Biochemist: The target is the leucine-responsive regulatory protein from Euryarchaeota.

Target sequence: MDEIDDAILRELQKDGRMSMAELGSMLGIAPSTVFKRIEKLKNAGILERFTIVINQKCFEHTLVAFLNVRVHPDGKPEVEEFMRSLPSILELYEVLEPGDFFVKVRVQNISELKRSVLVPLSGLPGVRDIQTIISVRKVKEQT

Starting minibinder sequence: SNFDFNGREFDPDELADFTEYLAENEGEDSVERNIRVLRQEDDEEAEEILEIMEEALERWRRRQ

Predicted complex (target, then binder):
């Protein structure tokens, strides 16, 4: 990875929507060269994905819950895969005690928690039990 | 408050239904632990939640 690759990555970190022409103009290289460099960075796994940063204040009026999910050993991979797929699960940890997974969930309300997370999760054959902790007031939440 | 089940504040009927769901599916011990935590709060909203959960738990118990 050379100085041109570094510069491309730094500019894309500032603005992920920069075009090949804009990057090329800024760096003094052809847009086709920028494209090839970006493809090389992707193929090497250095550039993984583009994402956004969201102002966390937009989540102030949501419900946060935590789950302790215990699983049968045979079913652990399937339960983990299911939980990875849920958009409302923000954090998913495999833990030693008291159980197999500790999970942070954000939903709009208790009904959504039940319908979109608890019922589907408890319906998986691999799940032994779930302990649910509902937050009733967000005192502090920080990224 | 920072607590909102329905976009503004909690919905008492949803909380009661959920409390019975917890008792049925996670056990009344789990509900009792939540009630114990709420009793330690010096907060008007916590008292409202506590009353709803205690009443819902009693209703669930009577059906057992």
């Amino acid at each position: 990875m050379d100085e041109i690759d570094d510069a491309i990555l730094r500019e894309l970190q500032k603005d992920g929507r920069m075009s090949m022409a804009e990057l090329g103009s800024m760096l003094g290289i052809a847009p086709s060269t920028v494209f090839k460099r970006i493809e090389k960075l992707k193929n090497a796994g250095i550039l993984e994905r583009f994402t956004i940063v969201i102002n966390q204040k937009c989540f102030e009026h949501t419900l946060v819950a935590f789950l302790n999910v215990r699983v049968h050993p045979d079913g652990k991979p399937e339960v983990e895969e299911f939980m990875r797929s849920l958009p409302s699960i923000l954090e998913l940890y495999e833990v030693l005690e008291p159980g197999d997974f500790f999970v942070k969930v954000r939903v709009q309300n208790i009904s959504e928690l039940k319908r979109s997370v608890l019922v589907p999760l408890s319906g998986l054959p691999g799940v032994r039990d779930i302990q649910t902790i509902i937050s009733v007031r967000k005192v502090k939440e920080q990224t | 408050s920072n607590f909102d089940f329905n976009g503004r504040e909690f919905d008492p009927d949803e909380l009661a239904d959920f409390t019975e769901y917890l008792a049925e599916n996670e056990g009344e011990d789990s509900v009792e632990r939540n009630i114990r935590v709420l009793r330690q709060e010096d907060d008007e909203e916590a008292e409202e939640i506590l009353e709803i959960m205690e009443e819902a738990l009693e209703r669930w118990r009577r059906r057992q």

All the structures and binding outcomes we discuss are computed predictions, not measurements.

What does Phe5→Asp/Tyr21→Glu/Arg33→Lys do to the binder in the first round?

Structural biologist: It is far less likely to bind, by the model, and cannot be placed reliably on the target. Binder Phe5 and Arg33 have little or no contact to lose, but Tyr21, in helix 1, rests against target Lys114, Leu118 and Val119. Putting a charged glutamate on that largely nonpolar patch is the likeliest cause, though the substitutions aren't separated.

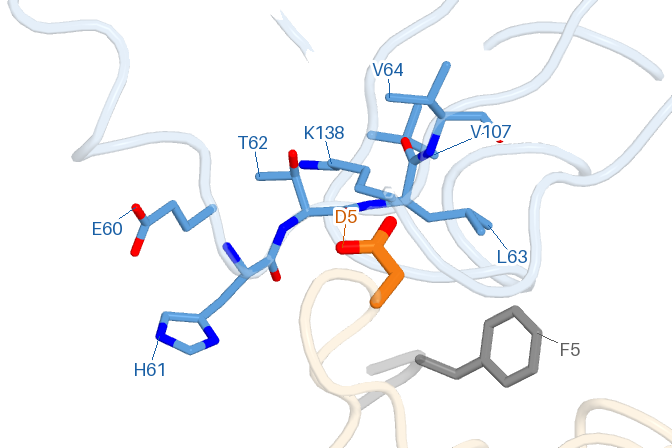
Phe5→Asp overlaid on the earlier pose near target Glu60, Thr62 and Leu63, with the old side chain gray, the new one orange and target residues blue. The close-ups each come from a single predicted structure, whose polar contacts are dashed; the text goes by what most predictions agree on, which may be fewer bonds.

Biochemist: From the starting design again, what about Phe3→Val/Ile49→Leu?

Structural biologist: Predicted binding is about the same, so the baseline stays. Valine gives up Phe3's contact with target Val136, while position 49 in helix 3 makes no lasting contact either way. The binder shifts and its Arg8 reaches target Thr62 and Leu63, which may compensate.

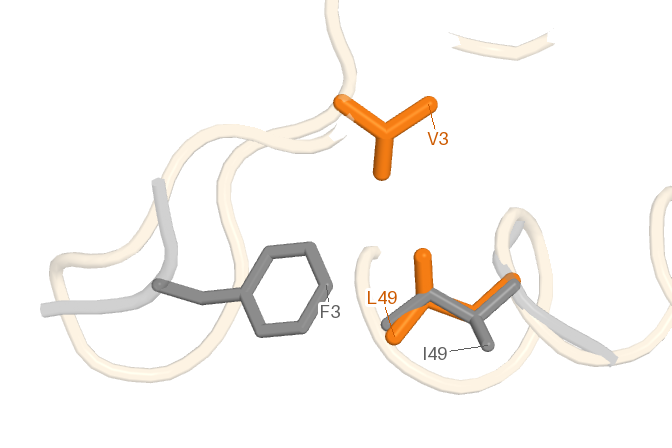
Phe3→Val/Ile49→Leu, with the old binder overlaid on the new pose.

Biochemist: And Glu14→Asp/Arg33→Met?

Structural biologist: Predicted binding is stronger, and this becomes the baseline. Binder position 14 trades a hydrogen bond to target Ser111 for contact with Ile110. In helix 2, Arg33 only grazes target Gln131, whereas the nonpolar methionine lies against both Gln131 and Ile133. Binder Asn34 also gains hydrogen bonds to the target backbone at Thr132 and Ile134. Helix 2 seems better seated, but either substitution could be responsible.

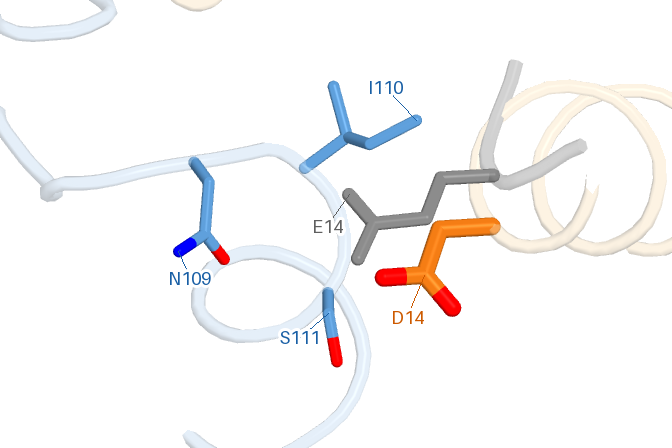
Glu14→Asp beside target Asn109, Ile110 and Ser111.

Biochemist: What comes of adding Asn6→Asp/Arg8→Val?

Structural biologist: The design is more likely to bind, by the model, and both carry forward. Neither old residue holds a lasting contact. Now the binder's loop residue Asp6 meets target Arg137 and hydrogen-bonds to the backbone of Lys138, while Val8 in strand 2 sits against target Thr62 and Leu63. An acid near basic residues and a nonpolar group beside leucine both plausibly help, despite binder Val37 losing touch with target Val136.

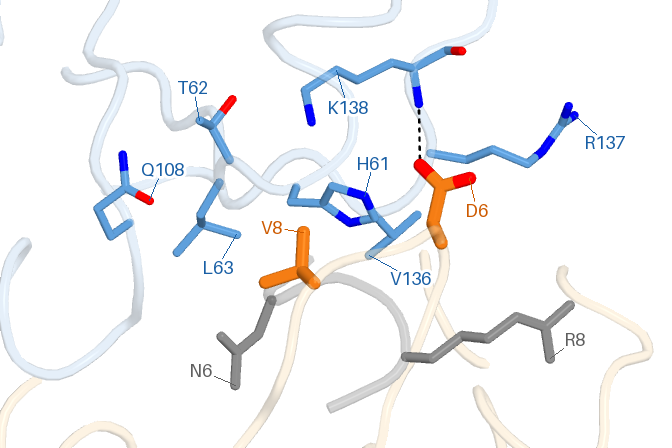
Asn6→Asp/Arg8→Val near target Thr62, Leu63, Arg137 and Lys138, with the old binder overlaid on the new pose.

Biochemist: How does Asp14→Lys/Asn34→Leu fare?

Structural biologist: By the model, binding becomes far less likely, with no dependable placement. Leucine's side chain cannot reproduce Asn34's hydrogen bonds to the target backbone at Thr132 and Ile134, which may explain it. Binder Asp14 only brushes target Ile110 and Ser111, but reversing its charge could hurt too.

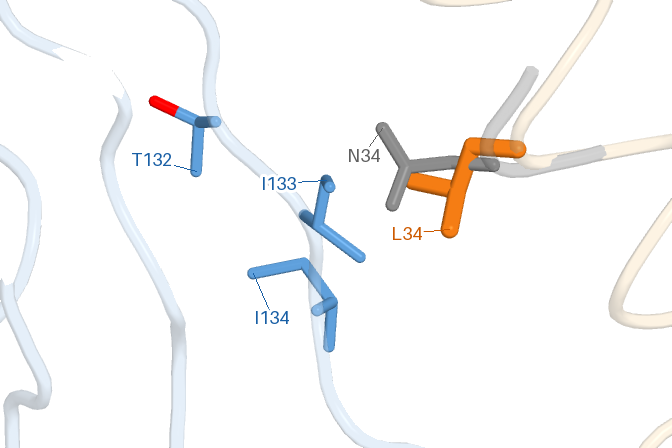
Asn34→Leu overlaid on the earlier pose beside target Thr132, Ile133 and Ile134.

Biochemist: What about Asp14→His/Tyr21→Leu?

Structural biologist: This variant is far less likely to bind, by the model, which finds no convincing complex. In the baseline, Tyr21 covers target Lys114, Leu118 and Val119 and also hydrogen-bonds to Ser122. Leucine is nonpolar but lacks the ring's reach and its hydroxyl. Greasiness alone may be insufficient there, although histidine at the lightly engaged position 14 could share the blame.

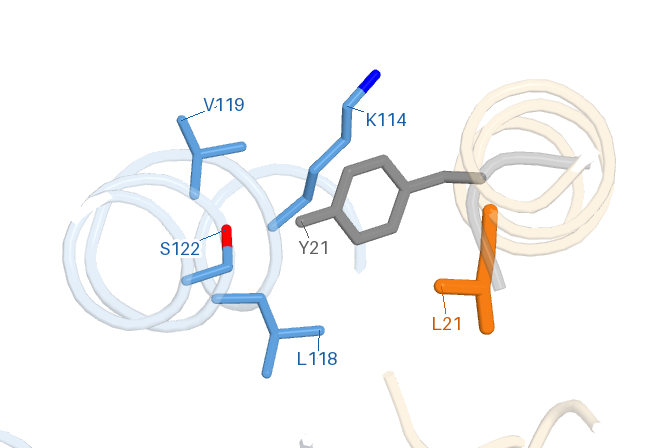
Tyr21→Leu overlaid on the earlier pose against target Lys114, Leu118, Val119 and Ser122.

Biochemist: And Phe10→Tyr/Ser30→Ile/Glu41→Gln?

Structural biologist: Together they give stronger predicted binding and a new baseline. Binder Ile30 settles against target Gln131, which the smaller serine only skims. Tyr10 remains in light contact with target Leu63 and Ile110, now grazing Ile134 too, and Gln41 stays marginal near target Val136 and Arg137. Elsewhere, binder Val37 regains target Val136 and binder Asp14 meets target Ser111, while Met33 loses target Gln131. Snugger packing may explain the gain, but no single substitution can claim it.

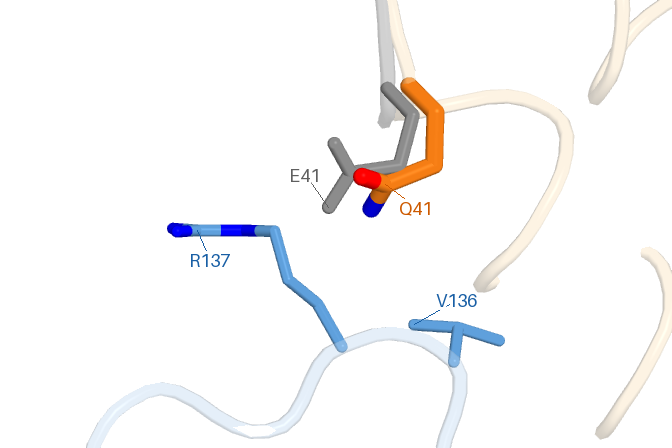
Glu41→Gln near target Val136 and Arg137.

Biochemist: What happens with Tyr21→Arg/Met33→Ala/Leu38→Ala?

Structural biologist: The model makes binding far less likely and settles on no reliable arrangement. Arginine replaces the ring on the nonpolar patch and would bring positive charge near target Lys114. The alanines remove the side chains that cover target Ile133 and Val136, respectively. Losing so much nonpolar contact together is a plausible cause.

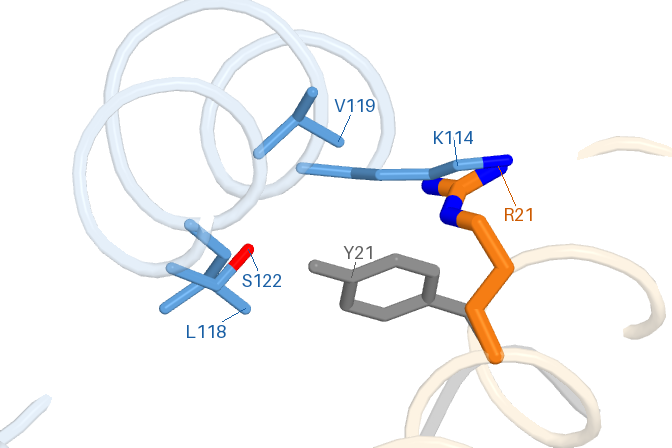
Tyr21→Arg overlaid on the earlier pose near target Lys114, Leu118, Val119 and Ser122.

Biochemist: How about Asp6→Asn/Leu22→Ile/Glu26→Leu?

Structural biologist: It is far less likely to bind, by the model, and its position is uncertain. Binder Glu26 lies along target Ile130, Gln131 and Thr132, hydrogen-bonding to both the backbone and side chain of Thr132. Leucine cannot make those bonds, so it is my main suspect. However, binder position 6 also loses its charge near target Arg137, and Leu22, which grazes target Leu118 and Thr132, changes shape.

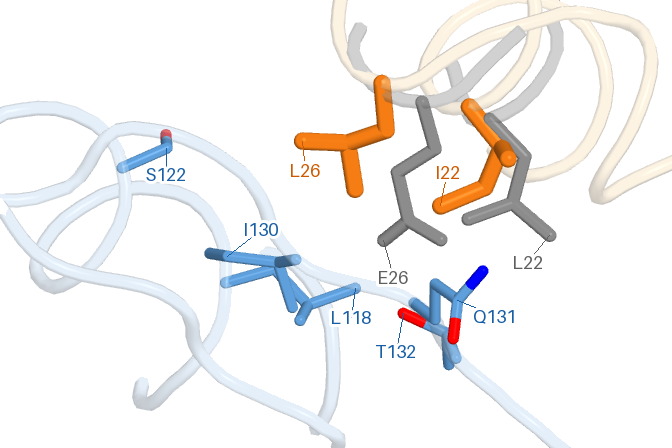
Leu22→Ile/Glu26→Leu near target Leu118, Ile130, Gln131 and Thr132.

Biochemist: What does Tyr10→Leu/Tyr21→Trp do?

Structural biologist: Predicted binding is weaker. Binder Trp21 still covers target Lys114, Leu118 and Val119 but drops the hydrogen bond to Ser122. Leu10 presses on target Ile110, replacing tyrosine's lighter, broader contact. Binder Asp6 even gains a salt bridge to target Lys138, so the contacts don't clearly explain the decline.

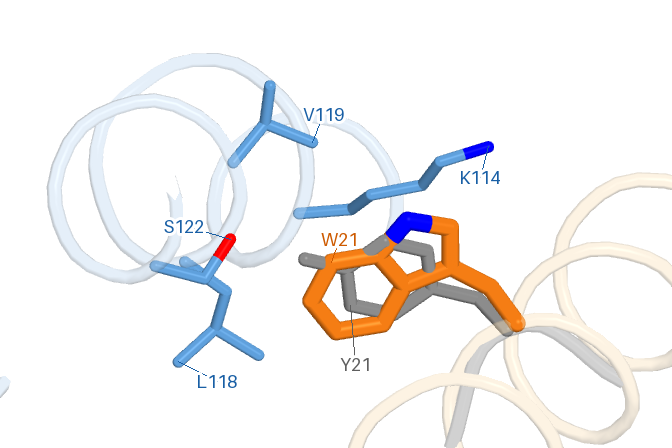
Tyr21→Trp against target Lys114, Leu118, Val119 and Ser122.

Biochemist: And Phe5→Ile/Gly7→Leu/Leu22→Met?

Structural biologist: That gives much weaker predicted binding. In the baseline, Phe5 contacts target Val136 and Gly7 makes a backbone hydrogen bond to target His61. Both interactions vanish as the binder shifts, along with Asp6's hold on target Arg137 and Lys138. Glycine may permit a loop shape that leucine disfavors, though this round doesn't isolate it. Met22's closer contact with target Thr132 evidently fails to compensate.

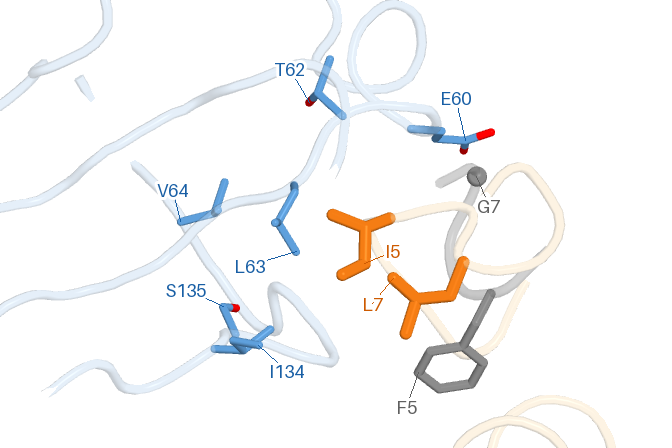
Phe5→Ile/Gly7→Leu near target Glu60, Thr62 and Leu63, with the old binder overlaid on the new pose.

Biochemist: What is the result of Glu26→Gly/Val37→Ile?

Structural biologist: Binding is far less likely, by the model, with no trustworthy complex. Glycine removes the side chain that hydrogen-bonds to target Thr132, and it tends to destabilize helices. That looks more damaging than slightly enlarging binder Val37 against target Val136, although either could contribute.

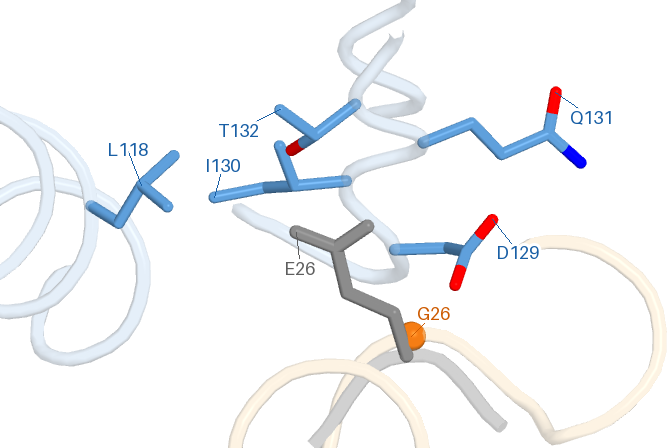
Glu26→Gly beside target Ile130, Gln131 and Thr132.

Biochemist: How does Val8→Leu/Asp17→Asn compare with the baseline?

Structural biologist: Its predicted binding is much weaker. Binder Leu8 extends beyond target Leu63 to His61, Thr62 and Asn109, but neutral Asn17 loses Asp17's salt bridge to target Lys114. Binder Tyr21 also loses its hydrogen bond to target Ser122. I infer that extra packing cannot replace those polar interactions, though leucine itself might fit poorly.

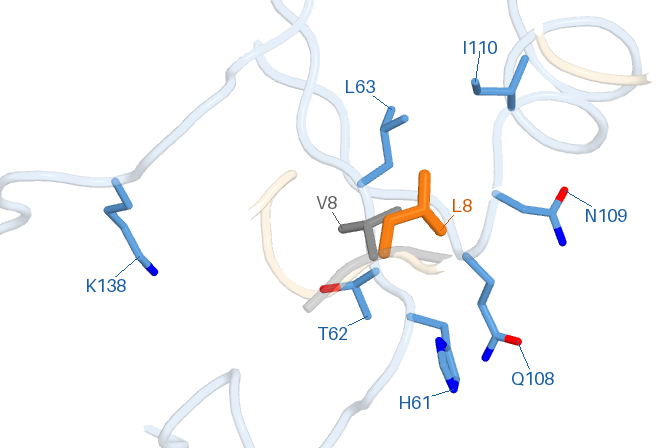
Val8→Leu among target His61, Thr62, Leu63 and Asn109.

Biochemist: What about Phe5→Leu alone?

Structural biologist: Predicted binding is stronger, and Leu5 joins the baseline. Like phenylalanine, it rests against target Val136. Binder Tyr10 now engages target Ile110 more fully, while Asp14 loses target Ser111. This substitution earns the credit by itself, but the contacts leave the reason unclear. Perhaps leucine lets the binder's strands settle more comfortably.

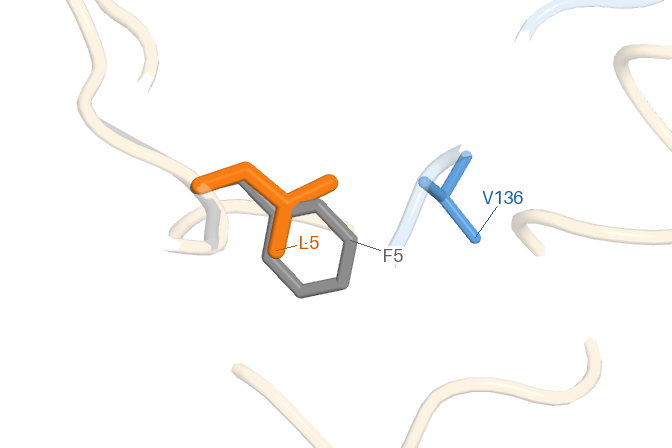
Phe5→Leu beside target Val136.

Biochemist: And Tyr21→Trp/Glu26→Gln on top of that?

Structural biologist: Predicted binding is essentially unchanged, so neither is kept. Binder Trp21 covers the same patch as tyrosine, touching target Ser122 without a hydrogen bond. Gln26 preserves the bonds to the backbone and side chain of target Thr132. That suggests position 26 depends more on hydrogen bonding than on charge.

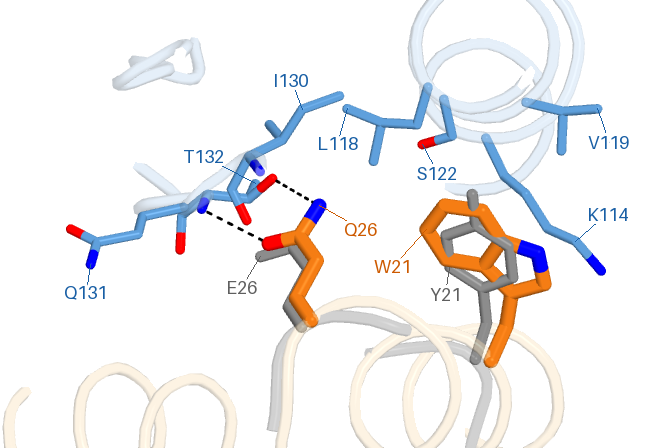
Tyr21→Trp/Glu26→Gln near target Lys114, Leu118, Ser122 and Thr132.

Biochemist: What does Tyr21→Trp/Glu44→Pro/Ile52→Val give?

Structural biologist: It is about as likely to bind, by the model, and the baseline stands. Binder positions 44 and 52, in helix 3, have no lasting target contact before or after. Trp21 again covers target Lys114, Leu118 and Val119 without bonding to Ser122, so that bond seems dispensable. This also hints that the earlier decline with tryptophan involves its partner, Tyr10→Leu.

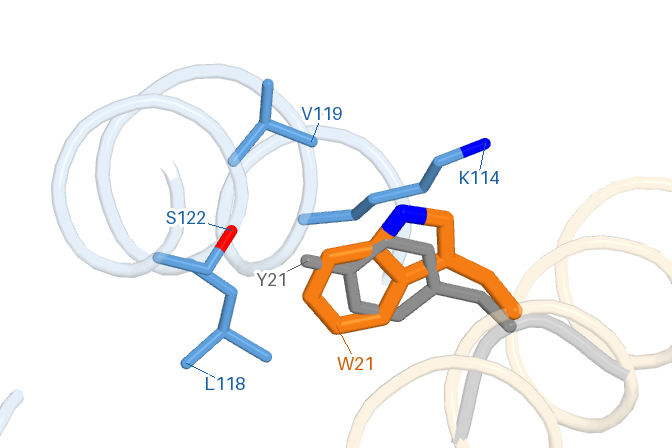
Tyr21→Trp beside target Lys114, Leu118, Val119 and Ser122.

Biochemist: How about Leu22→Met/Glu26→Asp/Val37→Lys?

Structural biologist: Predicted binding is far weaker. The binder's shorter Asp26 still bonds to the backbone of target Thr132 but loses the side-chain bond and the packing from Ile130 to Thr132. Lys37 gives up valine's contact with target Val136, and Met22 only skims target Thr132. Binder Tyr21 also loses target Val119 and Ser122. Shorter reach at 26 and a charge at 37 are both plausible causes.

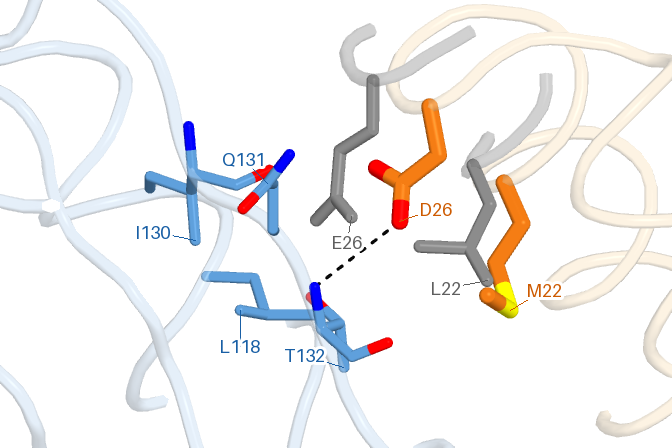
Leu22→Met/Glu26→Asp near target Leu118, Ile130, Gln131 and Thr132.

Biochemist: Which design is best overall?

Structural biologist: The one carrying Phe5→Leu/Asn6→Asp/Arg8→Val/Phe10→Tyr/Glu14→Asp/Ser30→Ile/Arg33→Met/Glu41→Gln. Its predicted binding is far stronger than the starting design's, and its interface is modelled with confidence.

Final sequence: SNFDLDGVEYDPDDLADFTEYLAENEGEDIVEMNIRVLRQQDDEEAEEILEIMEEALERWRRRQ

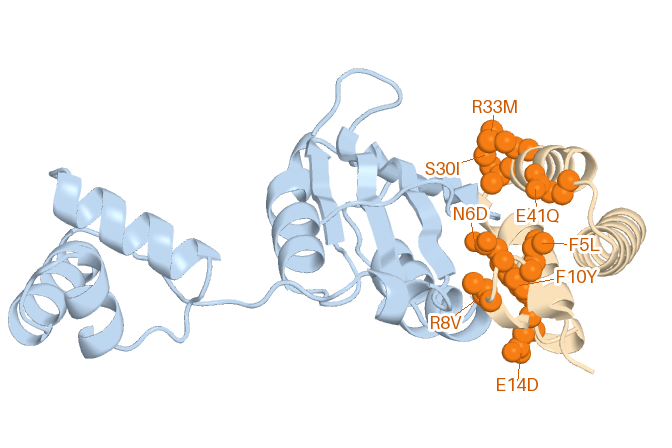
The whole final complex, with the target pale blue, the binder pale orange and side chains that differ from the start as orange spheres.

Biochemist: So what does this target want from a binder?

Structural biologist: The predictions favor aromatic residues on helix 1: Phe18, never varied, against target Ile110, Leu113, Lys114, Leu118 and Ile134, and tyrosine or tryptophan at 21 over target Leu118 and Val119. Around them they favor polar anchors: Asp17 pairing with target Lys114, glutamate or glutamine at 26 reaching target Thr132, and Asn34 bonding to the target backbone.

Nonpolar side chains suit the flanks, with binder Leu5, Val37 and Leu38 around target Val136, Val8 and Tyr10's ring on target Leu63, and Ile30 and Met33 on target Gln131 and Ile133. The binder's Asp6 and Gly7 add hydrogen bonds from the loop.

The designs to avoid, by the model, lose the ring at 21, have a short or nonpolar residue at 26, neutralize 17, put bulk at 7, or strip helix 2 of its hydrogen bonds or nonpolar contacts. Each of those warnings is inferred from substitutions made in combination.